# Side-chain swaps in a nanobody designed against parvalbumin

The target is parvalbumin, a small calcium-binding protein of jawed vertebrates. Its site joins a largely polar loop and helix start to a neighbouring helix face rich in alanine.

Target sequence: MAITDFLAASDITSAINACQAKDSFSPKTFFATVGLSKKSPPEIEKVFRILDQDKSGFIEQDELQLFLQNFSKGARTLTAAETRAFMMAGDMDGDGKIGWEEFSNLVNSS

Starting nanobody: EVQLVESGGGLVQPGGSLTLSCAASGFTGSFYFMAWYRQAPGKKRELVAGILSSGITYYMDSVKGRFTISRDNAKNSVYLQMNSLRAEDTAVYYCAAVAADEYGDEYWGQGTLVTVSS

Numbering is sequential along each chain and follows no antibody scheme. All structures and outcomes are computed, and none is confirmed by experiment. Each round modifies the working design, the best so far, and its swaps are discarded unless stated otherwise.

## Round 1: I56G and A99S

Binder Ile56 in CDR2 grazes target Ser26, Lys28 and Thr29, while Ala99 in CDR3 grazes target Ala81. Put simply, the pair is predicted to make the binder stick less tightly. No reliable pose emerges to show why.

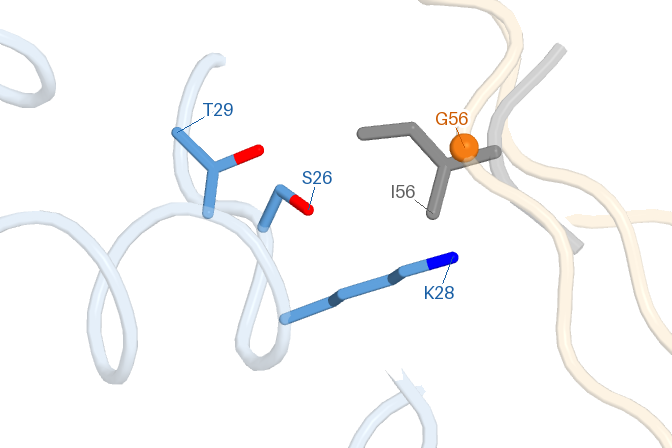
I56G near target Ser26, Lys28 and Thr29, with the old side chain gray, the new orange and the target blue. Here and below, any dashes link polar atoms that lie close in one sampled model; some don't hold up in repeat predictions, and the text doesn't count them.

## Round 2: Y32I, F33D and Y103D

In CDR1, Tyr32 lies against target Asp23, Ala81, Glu82 and Ala85 and hydrogen-bonds to the Phe25 backbone, while binder Phe33 covers target Ala85 and Met88. CDR3's Tyr103 skims target Ala80 and Arg84. Given these swaps, the model expects greatly diminished binding. The pose is uncertain, but burying aspartate against a nonpolar helix face is a plausible cost.

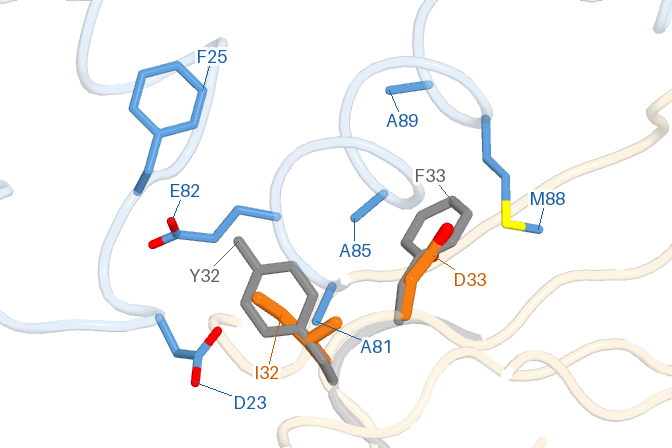
Y32I and F33D near target Asp23, Ala85 and Met88.

## Round 3: S53H, S54N and A100N

CDR2's Ser53 and Ser54 have no lasting partners, and CDR3's Ala100 brushes target Ala81. When these swaps are applied, predicted binding strengthens, and all three carry forward. Binder His53 hydrogen-bonds to the target's Asp23 backbone, Asn100 lightly touches target Asp23 and Ala81, and binder Asn54 stays free. Reaching the loop may explain the gain, though no swap is isolated.

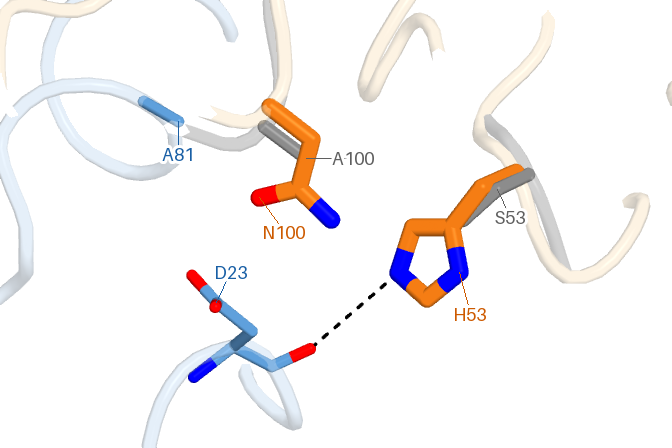
A100N and S53H beside target Asp23 and Ala81.

## Round 4: L52F, Y103H and D105S

CDR2's Leu52 rests on target Ser26. In CDR3, Tyr103 skims target Ala80 and Arg84, and binder Asp105 has no steady partner. In summary, predicted binding stays about level, so the working design stands. Binder Phe52 meets target Pro27, but binder Tyr58 loses its hydrogen bond to target Ser26 and its contact with Ala89, possibly offsetting any gain.

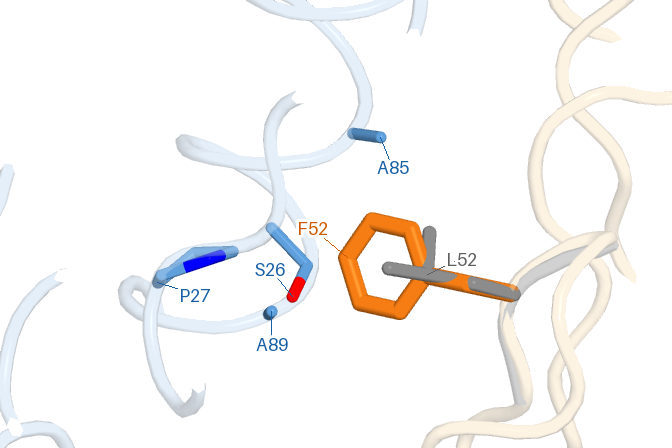
L52F among target Ser26, Pro27, Ala85 and Ala89.

## Round 5: F33L and A99P

Binder Phe33 covers target Ala85 and Met88, and binder Ala99 grazes target Ala81. Put simply, the modelled binder sticks far less tightly. It cannot be placed reliably. Leucine may cover the helix less fully than a ring, or proline may distort CDR3.

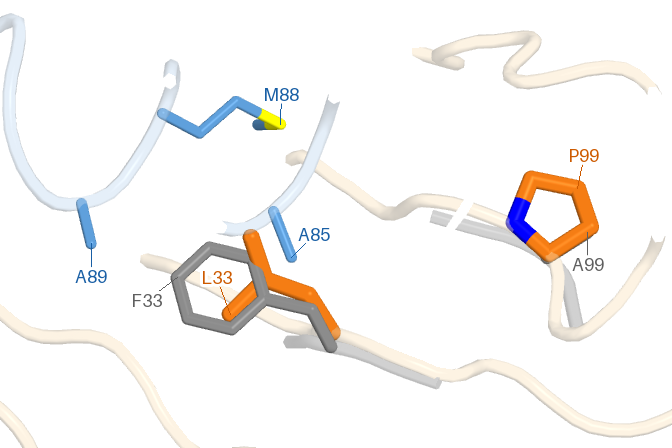
F33L and A99P with target Ala85, Met88 and Ala89.

## Round 6: Y32P, Y58R and E106R

Binder Tyr32 spans the target's loop and helix. CDR2's Tyr58 contacts target Ser26, Lys28, Ala89 and Leu106, while CDR3's Glu106 forms a salt bridge with target Arg84 and touches Met88. Given these swaps, expected binding is sharply diminished. No dependable pose results. The arginines could be repelled by target Lys28 and Arg84, and proline could bend CDR1.

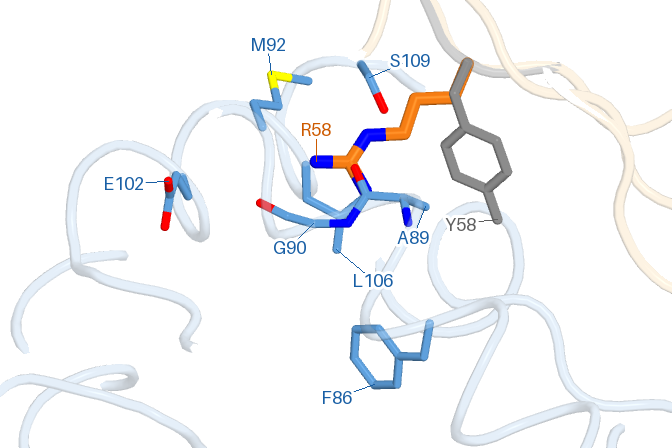
Y58R, laid onto the earlier pose, near target Ala89, Met92 and Leu106.

## Round 7: Y32F, N100F and E102W

Binder Tyr32 hydrogen-bonds to the target's Phe25 backbone. In CDR3, Asn100 brushes target Asp23 and Ala81, and Glu102 brushes target Ala80. With these swaps applied, modelled binding weakens. Binder Phe32 keeps the packing without the hydrogen bond, Phe100 rests on target Asp23, and binder Trp102 stays peripheral. Contacts also appear elsewhere, so the interface offers no clear explanation.

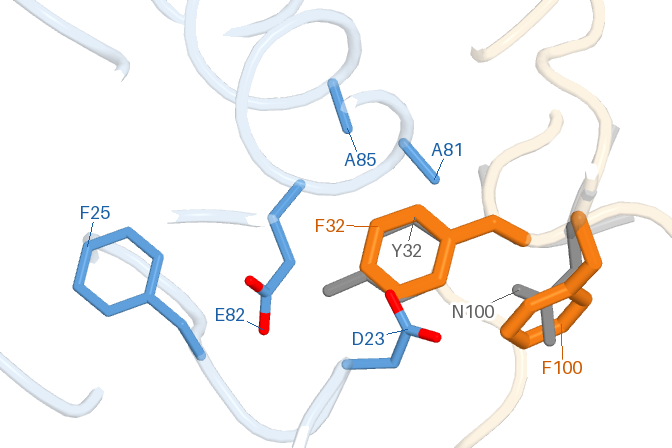
Y32F and N100F near target Asp23, Phe25 and Ala81.

## Round 8: Y58W and G104L

Binder Tyr58 bonds to target Ser26 and lies against Lys28, Ala89 and Leu106. CDR3's Gly104 skirts target Ala80, Ala81 and Arg84. The predicted direction for binding is steeply downward. The pose is unresolved, but either larger side chain might crowd the interface.

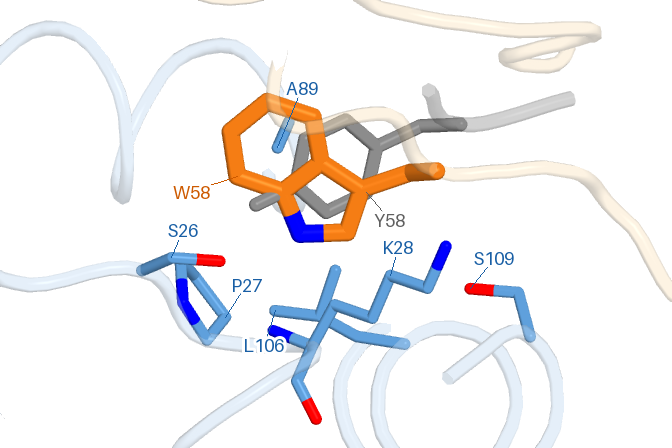
Y58W near target Ser26, Lys28 and Leu106.

## Round 9: Y32L and L52F

Binder Tyr32 bridges target Asp23 and Phe25 to the helix, and binder Leu52 rests only on target Ser26. Put simply, the pair is predicted to tighten binding, and both swaps join the working design.

Binder Leu32 retains target Ala81, Glu82 and Ala85, while binder Phe52 spreads across target Ser26, Pro27, Ala85 and Ala89. Binder Tyr58 moves its hydrogen bond to the target's Lys28 backbone, framework Leu47 gains a backbone bond to target Met92, and binder His53 loses its bond. Since L52F brings no net gain in round 4, the smaller residue at 32 may let the ring settle against the helix.

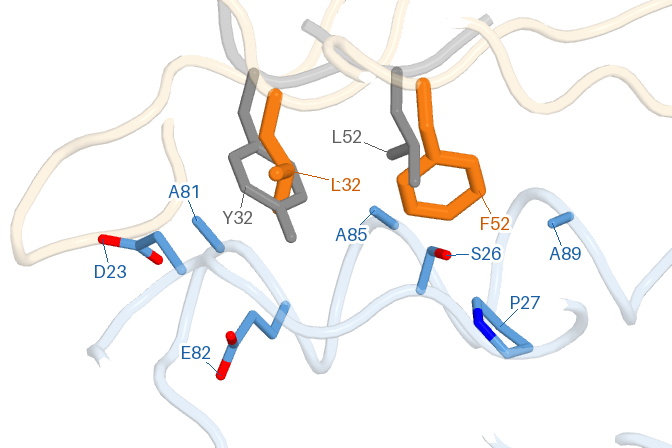
Y32L and L52F with target Pro27, Ala81, Ala85 and Ala89.

## Round 10: I56T and Y103F

Binder Ile56 now leans on target Lys28, and binder Tyr103 skims target Ala80 and Arg84. Given these swaps, the model expects greatly improved binding, and both are kept.

Binder Thr56 still meets target Lys28 and adds a hydrogen bond to Ser26, whereas binder Phe103 remains marginal. Binder Ser30, Leu32 and His53 close around target Asp23, although the bond to Met92 disappears. Threonine, branched like isoleucine but carrying a hydroxyl, probably suits this polar edge, though its share of the gain is not isolated.

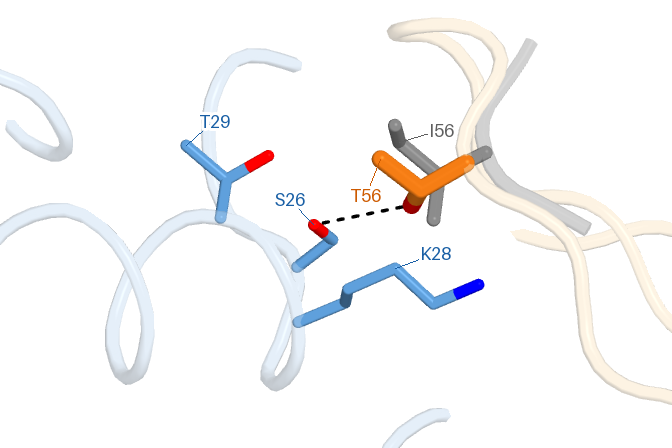
I56T beside target Ser26, Lys28 and Thr29.

## Round 11: F52A and D101I

Binder Phe52 spans target Ser26, Pro27, Ala85 and Ala89, and CDR3's Asp101 grazes target Ala81. When the pair is applied, predicted binding weakens severely. No trustworthy pose remains. Trimming the ring to a methyl group probably leaves a central gap.

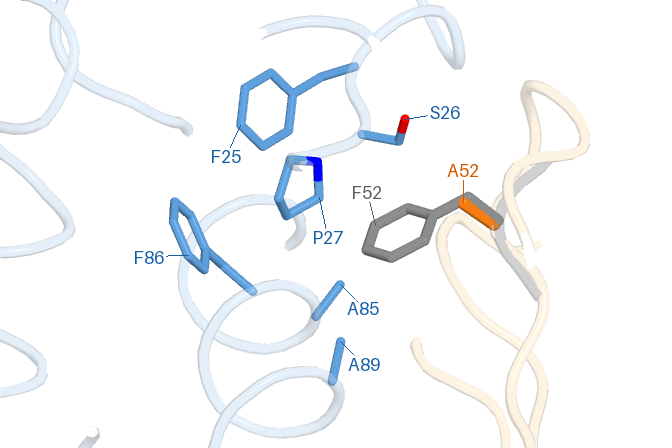
F52A, laid onto the earlier pose, near target Pro27, Ala85 and Ala89.

## Round 12: Y58L and N100H

Binder Tyr58 holds target Lys28 and Leu106, while binder Asn100 now touches target Lys22 and hydrogen-bonds to Asp23. In summary, computed binding moves sharply downward. Leu58 reaches only target Ala89, and His100 simply rests on target Asp23. Both positions lose hydrogen bonds, which likely loosens the hold on the site's polar side.

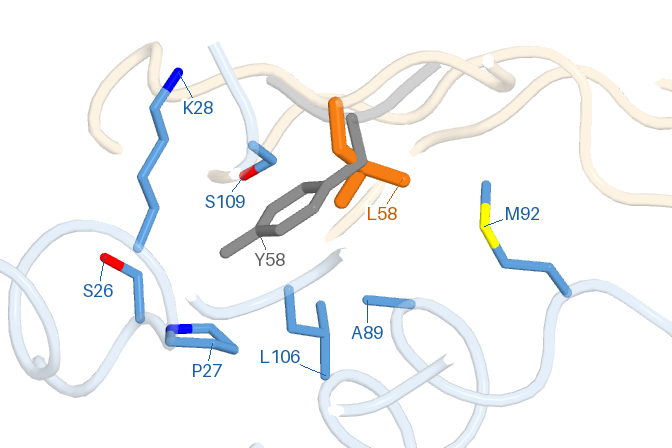
Y58L near target Lys28, Ala89 and Leu106.

## Round 13: F31Y, N54T and Y58W

CDR1's Phe31 has no steady partner. Binder Asn54 now hydrogen-bonds to target Ser26 and Thr29, and binder Tyr58 to the target's Lys28 backbone. Put simply, this variant is predicted to stick far less tightly. Binder Tyr31 stays free, Thr54 only brushes target Ser26, and Trp58 shifts to target Met92 and Ser109. The new contacts apparently cannot replace those at the helix start.

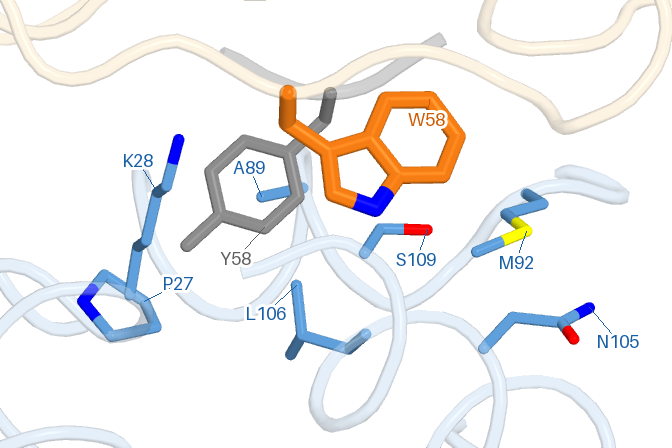
Y58W with target Lys28, Met92 and Ser109.

## Round 14: L32V and T57K

Binder Leu32 touches target Asp23, Ala81, Glu82 and Ala85, and the backbone of CDR2's Thr57 bonds to target Lys28. Given these swaps, the model expects diminished binding. Binder Lys57 preserves that bond, but Val32 loses target Glu82 and Ala85, suggesting that valine is too short.

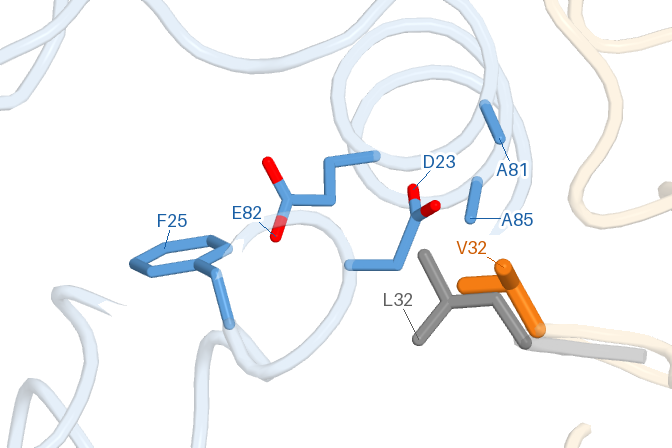
L32V near target Asp23, Ala81, Glu82 and Ala85.

## Round 15: F52D and T56I

Binder Phe52 links target Ser26 and Pro27 to the helix alanines, and binder Thr56 engages target Ser26 and Lys28. With both swaps applied, modelled binding weakens greatly. Asp52 hydrogen-bonds to target Ser26 but gives up the ring's packing, and Ile56 keeps only target Lys28. Lost nonpolar coverage and the missing hydroxyl may both contribute.

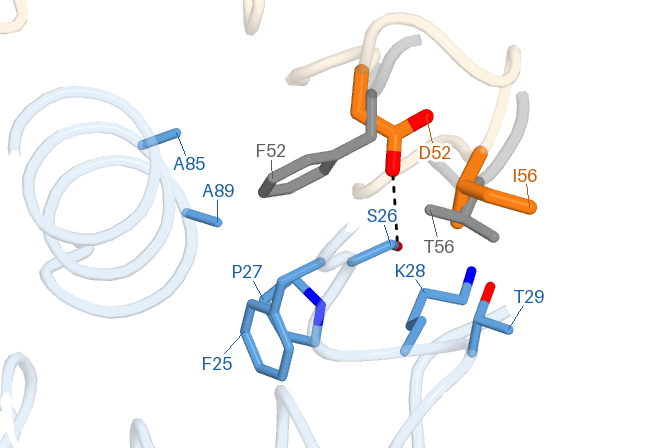
F52D and T56I with target Ser26, Pro27, Lys28 and Ala85.

## Round 16: T56R and E102Q

Binder Thr56 sits against target Ser26 and Lys28, and binder Glu102 brushes target Ala80. The direction of predicted binding is strongly downward. The model settles on no clear pose. A long, positive arginine plausibly fits poorly beside the target's lysine.

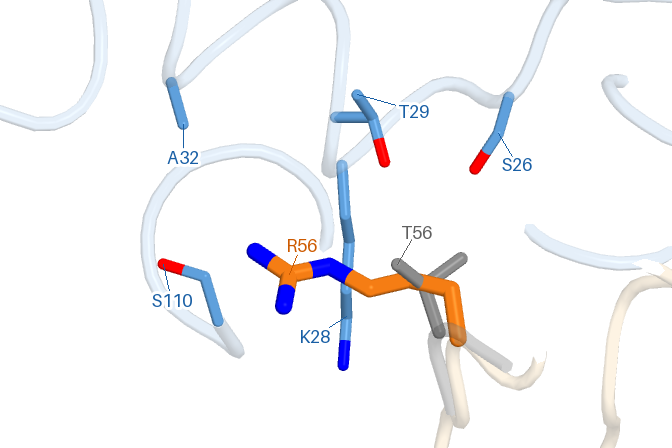
T56R near target Ser26, Lys28 and Thr29.

## Round 17: H53A and T56Q

Binder His53 lies against target Asp23, and binder Thr56 against target Ser26 and Lys28. Put simply, the pair makes the predicted grip much looser. Gln56 hydrogen-bonds to target Ser26, Thr29 and the Lys28 backbone, but binder Ala53, Ser30 and Leu32 all lose hold of target Asp23. Extra hydrogen bonds seemingly do not compensate for disturbing that cluster.

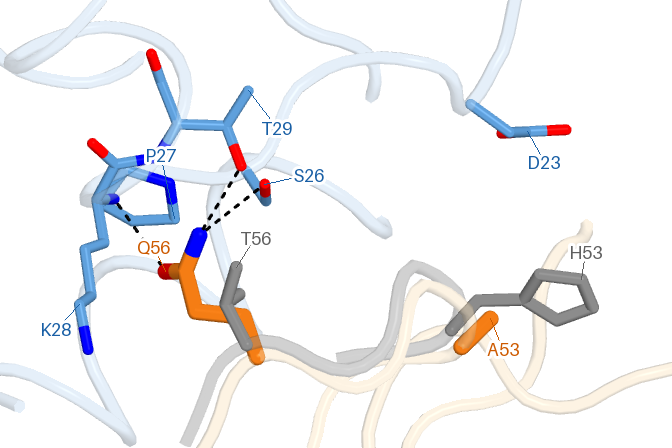
T56Q and H53A with target Asp23, Ser26, Lys28 and Thr29.

## Round 18: F52L, A99S and F103N

Binder Phe52 covers target Ser26, Pro27, Ala85 and Ala89, while binder Ala99 and Phe103 graze target Ala81 and Ala80, respectively. Given these swaps, expected binding is much diminished. The pose is uncertain, though leucine's limited reach in earlier designs suggests that it cannot span the same space.

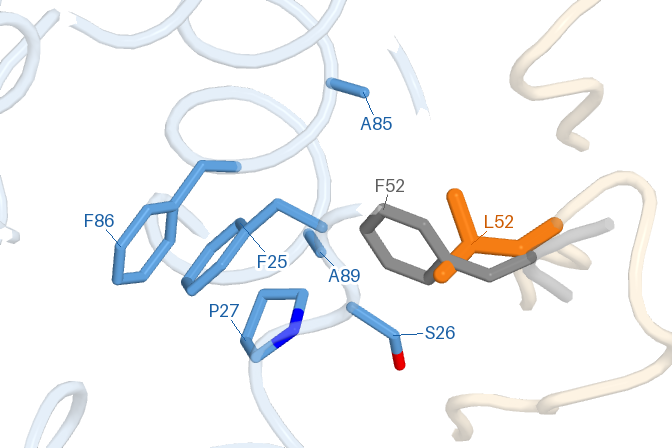
F52L among target Ser26, Pro27, Ala85 and Ala89.

## Round 19: H53D and T56I

Binder His53 touches target Asp23, and binder Thr56 bonds to target Ser26 beside Lys28. When these swaps are applied, computed binding weakens sharply. Binder Asp53 finds no stable partner, Ile56 keeps only target Lys28, and binder Ser30 and Leu32 release target Asp23. Repulsion between the aspartates may compound the loss of the hydroxyl.

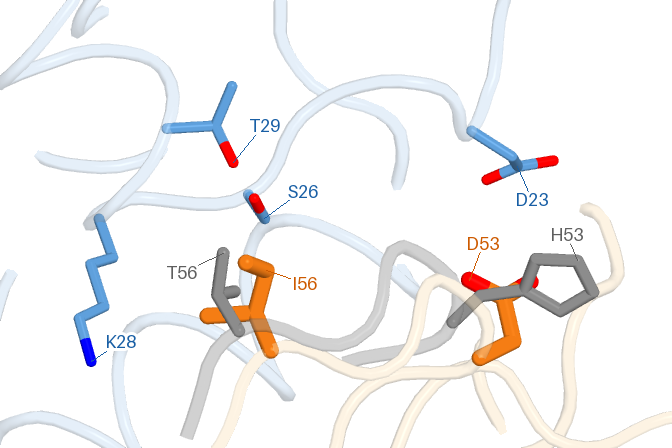
T56I and H53D near target Asp23, Ser26 and Lys28.

## The final design

The best design comes from round 10 and carries Y32L, L52F, S53H, S54N, I56T, A100N and Y103F. Its predicted binding is far better than the starting design's, and its interface is modelled with confidence.

Final sequence: EVQLVESGGGLVQPGGSLTLSCAASGFTGSFLFMAWYRQAPGKKRELVAGIFHNGTTYYMDSVKGRFTISRDNAKNSVYLQMNSLRAEDTAVYYCAAVANDEFGDEYWGQGTLVTVSS

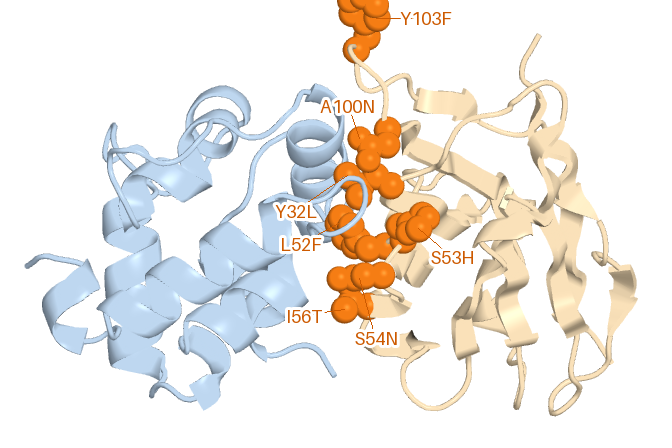
The final complex, with the target pale blue, the binder pale orange and side chains changed from the start as orange spheres.

## What this target wants from a binder

Because every round combines swaps, preferences at single positions are inferences. Over the target's helix face, the predictions favor nonpolar side chains with enough reach: leucine at binder position 32 and phenylalanine at 33 and 52. Binder Tyr37, Leu47 and Val98 extend this packing, and Glu106 supplies a negative partner for target Arg84.

Along the target's polar stretch from Lys22 to Thr29, the predictions favor largely neutral, polar partners. Binder Ser30, His53 and Asn100 surround target Asp23, while binder Asn54 and the compact Thr56 hydrogen-bond to target Ser26. Binder Tyr58 and the Thr57 backbone hold target Lys28.

The predictions argue against shrinking binder Phe33 or Phe52, putting valine or proline at 32, and replacing His53, Thr56 or Tyr58. They also disfavor variants that put aspartate against the nonpolar face or like charges beside target Asp23, Lys28 or Arg84.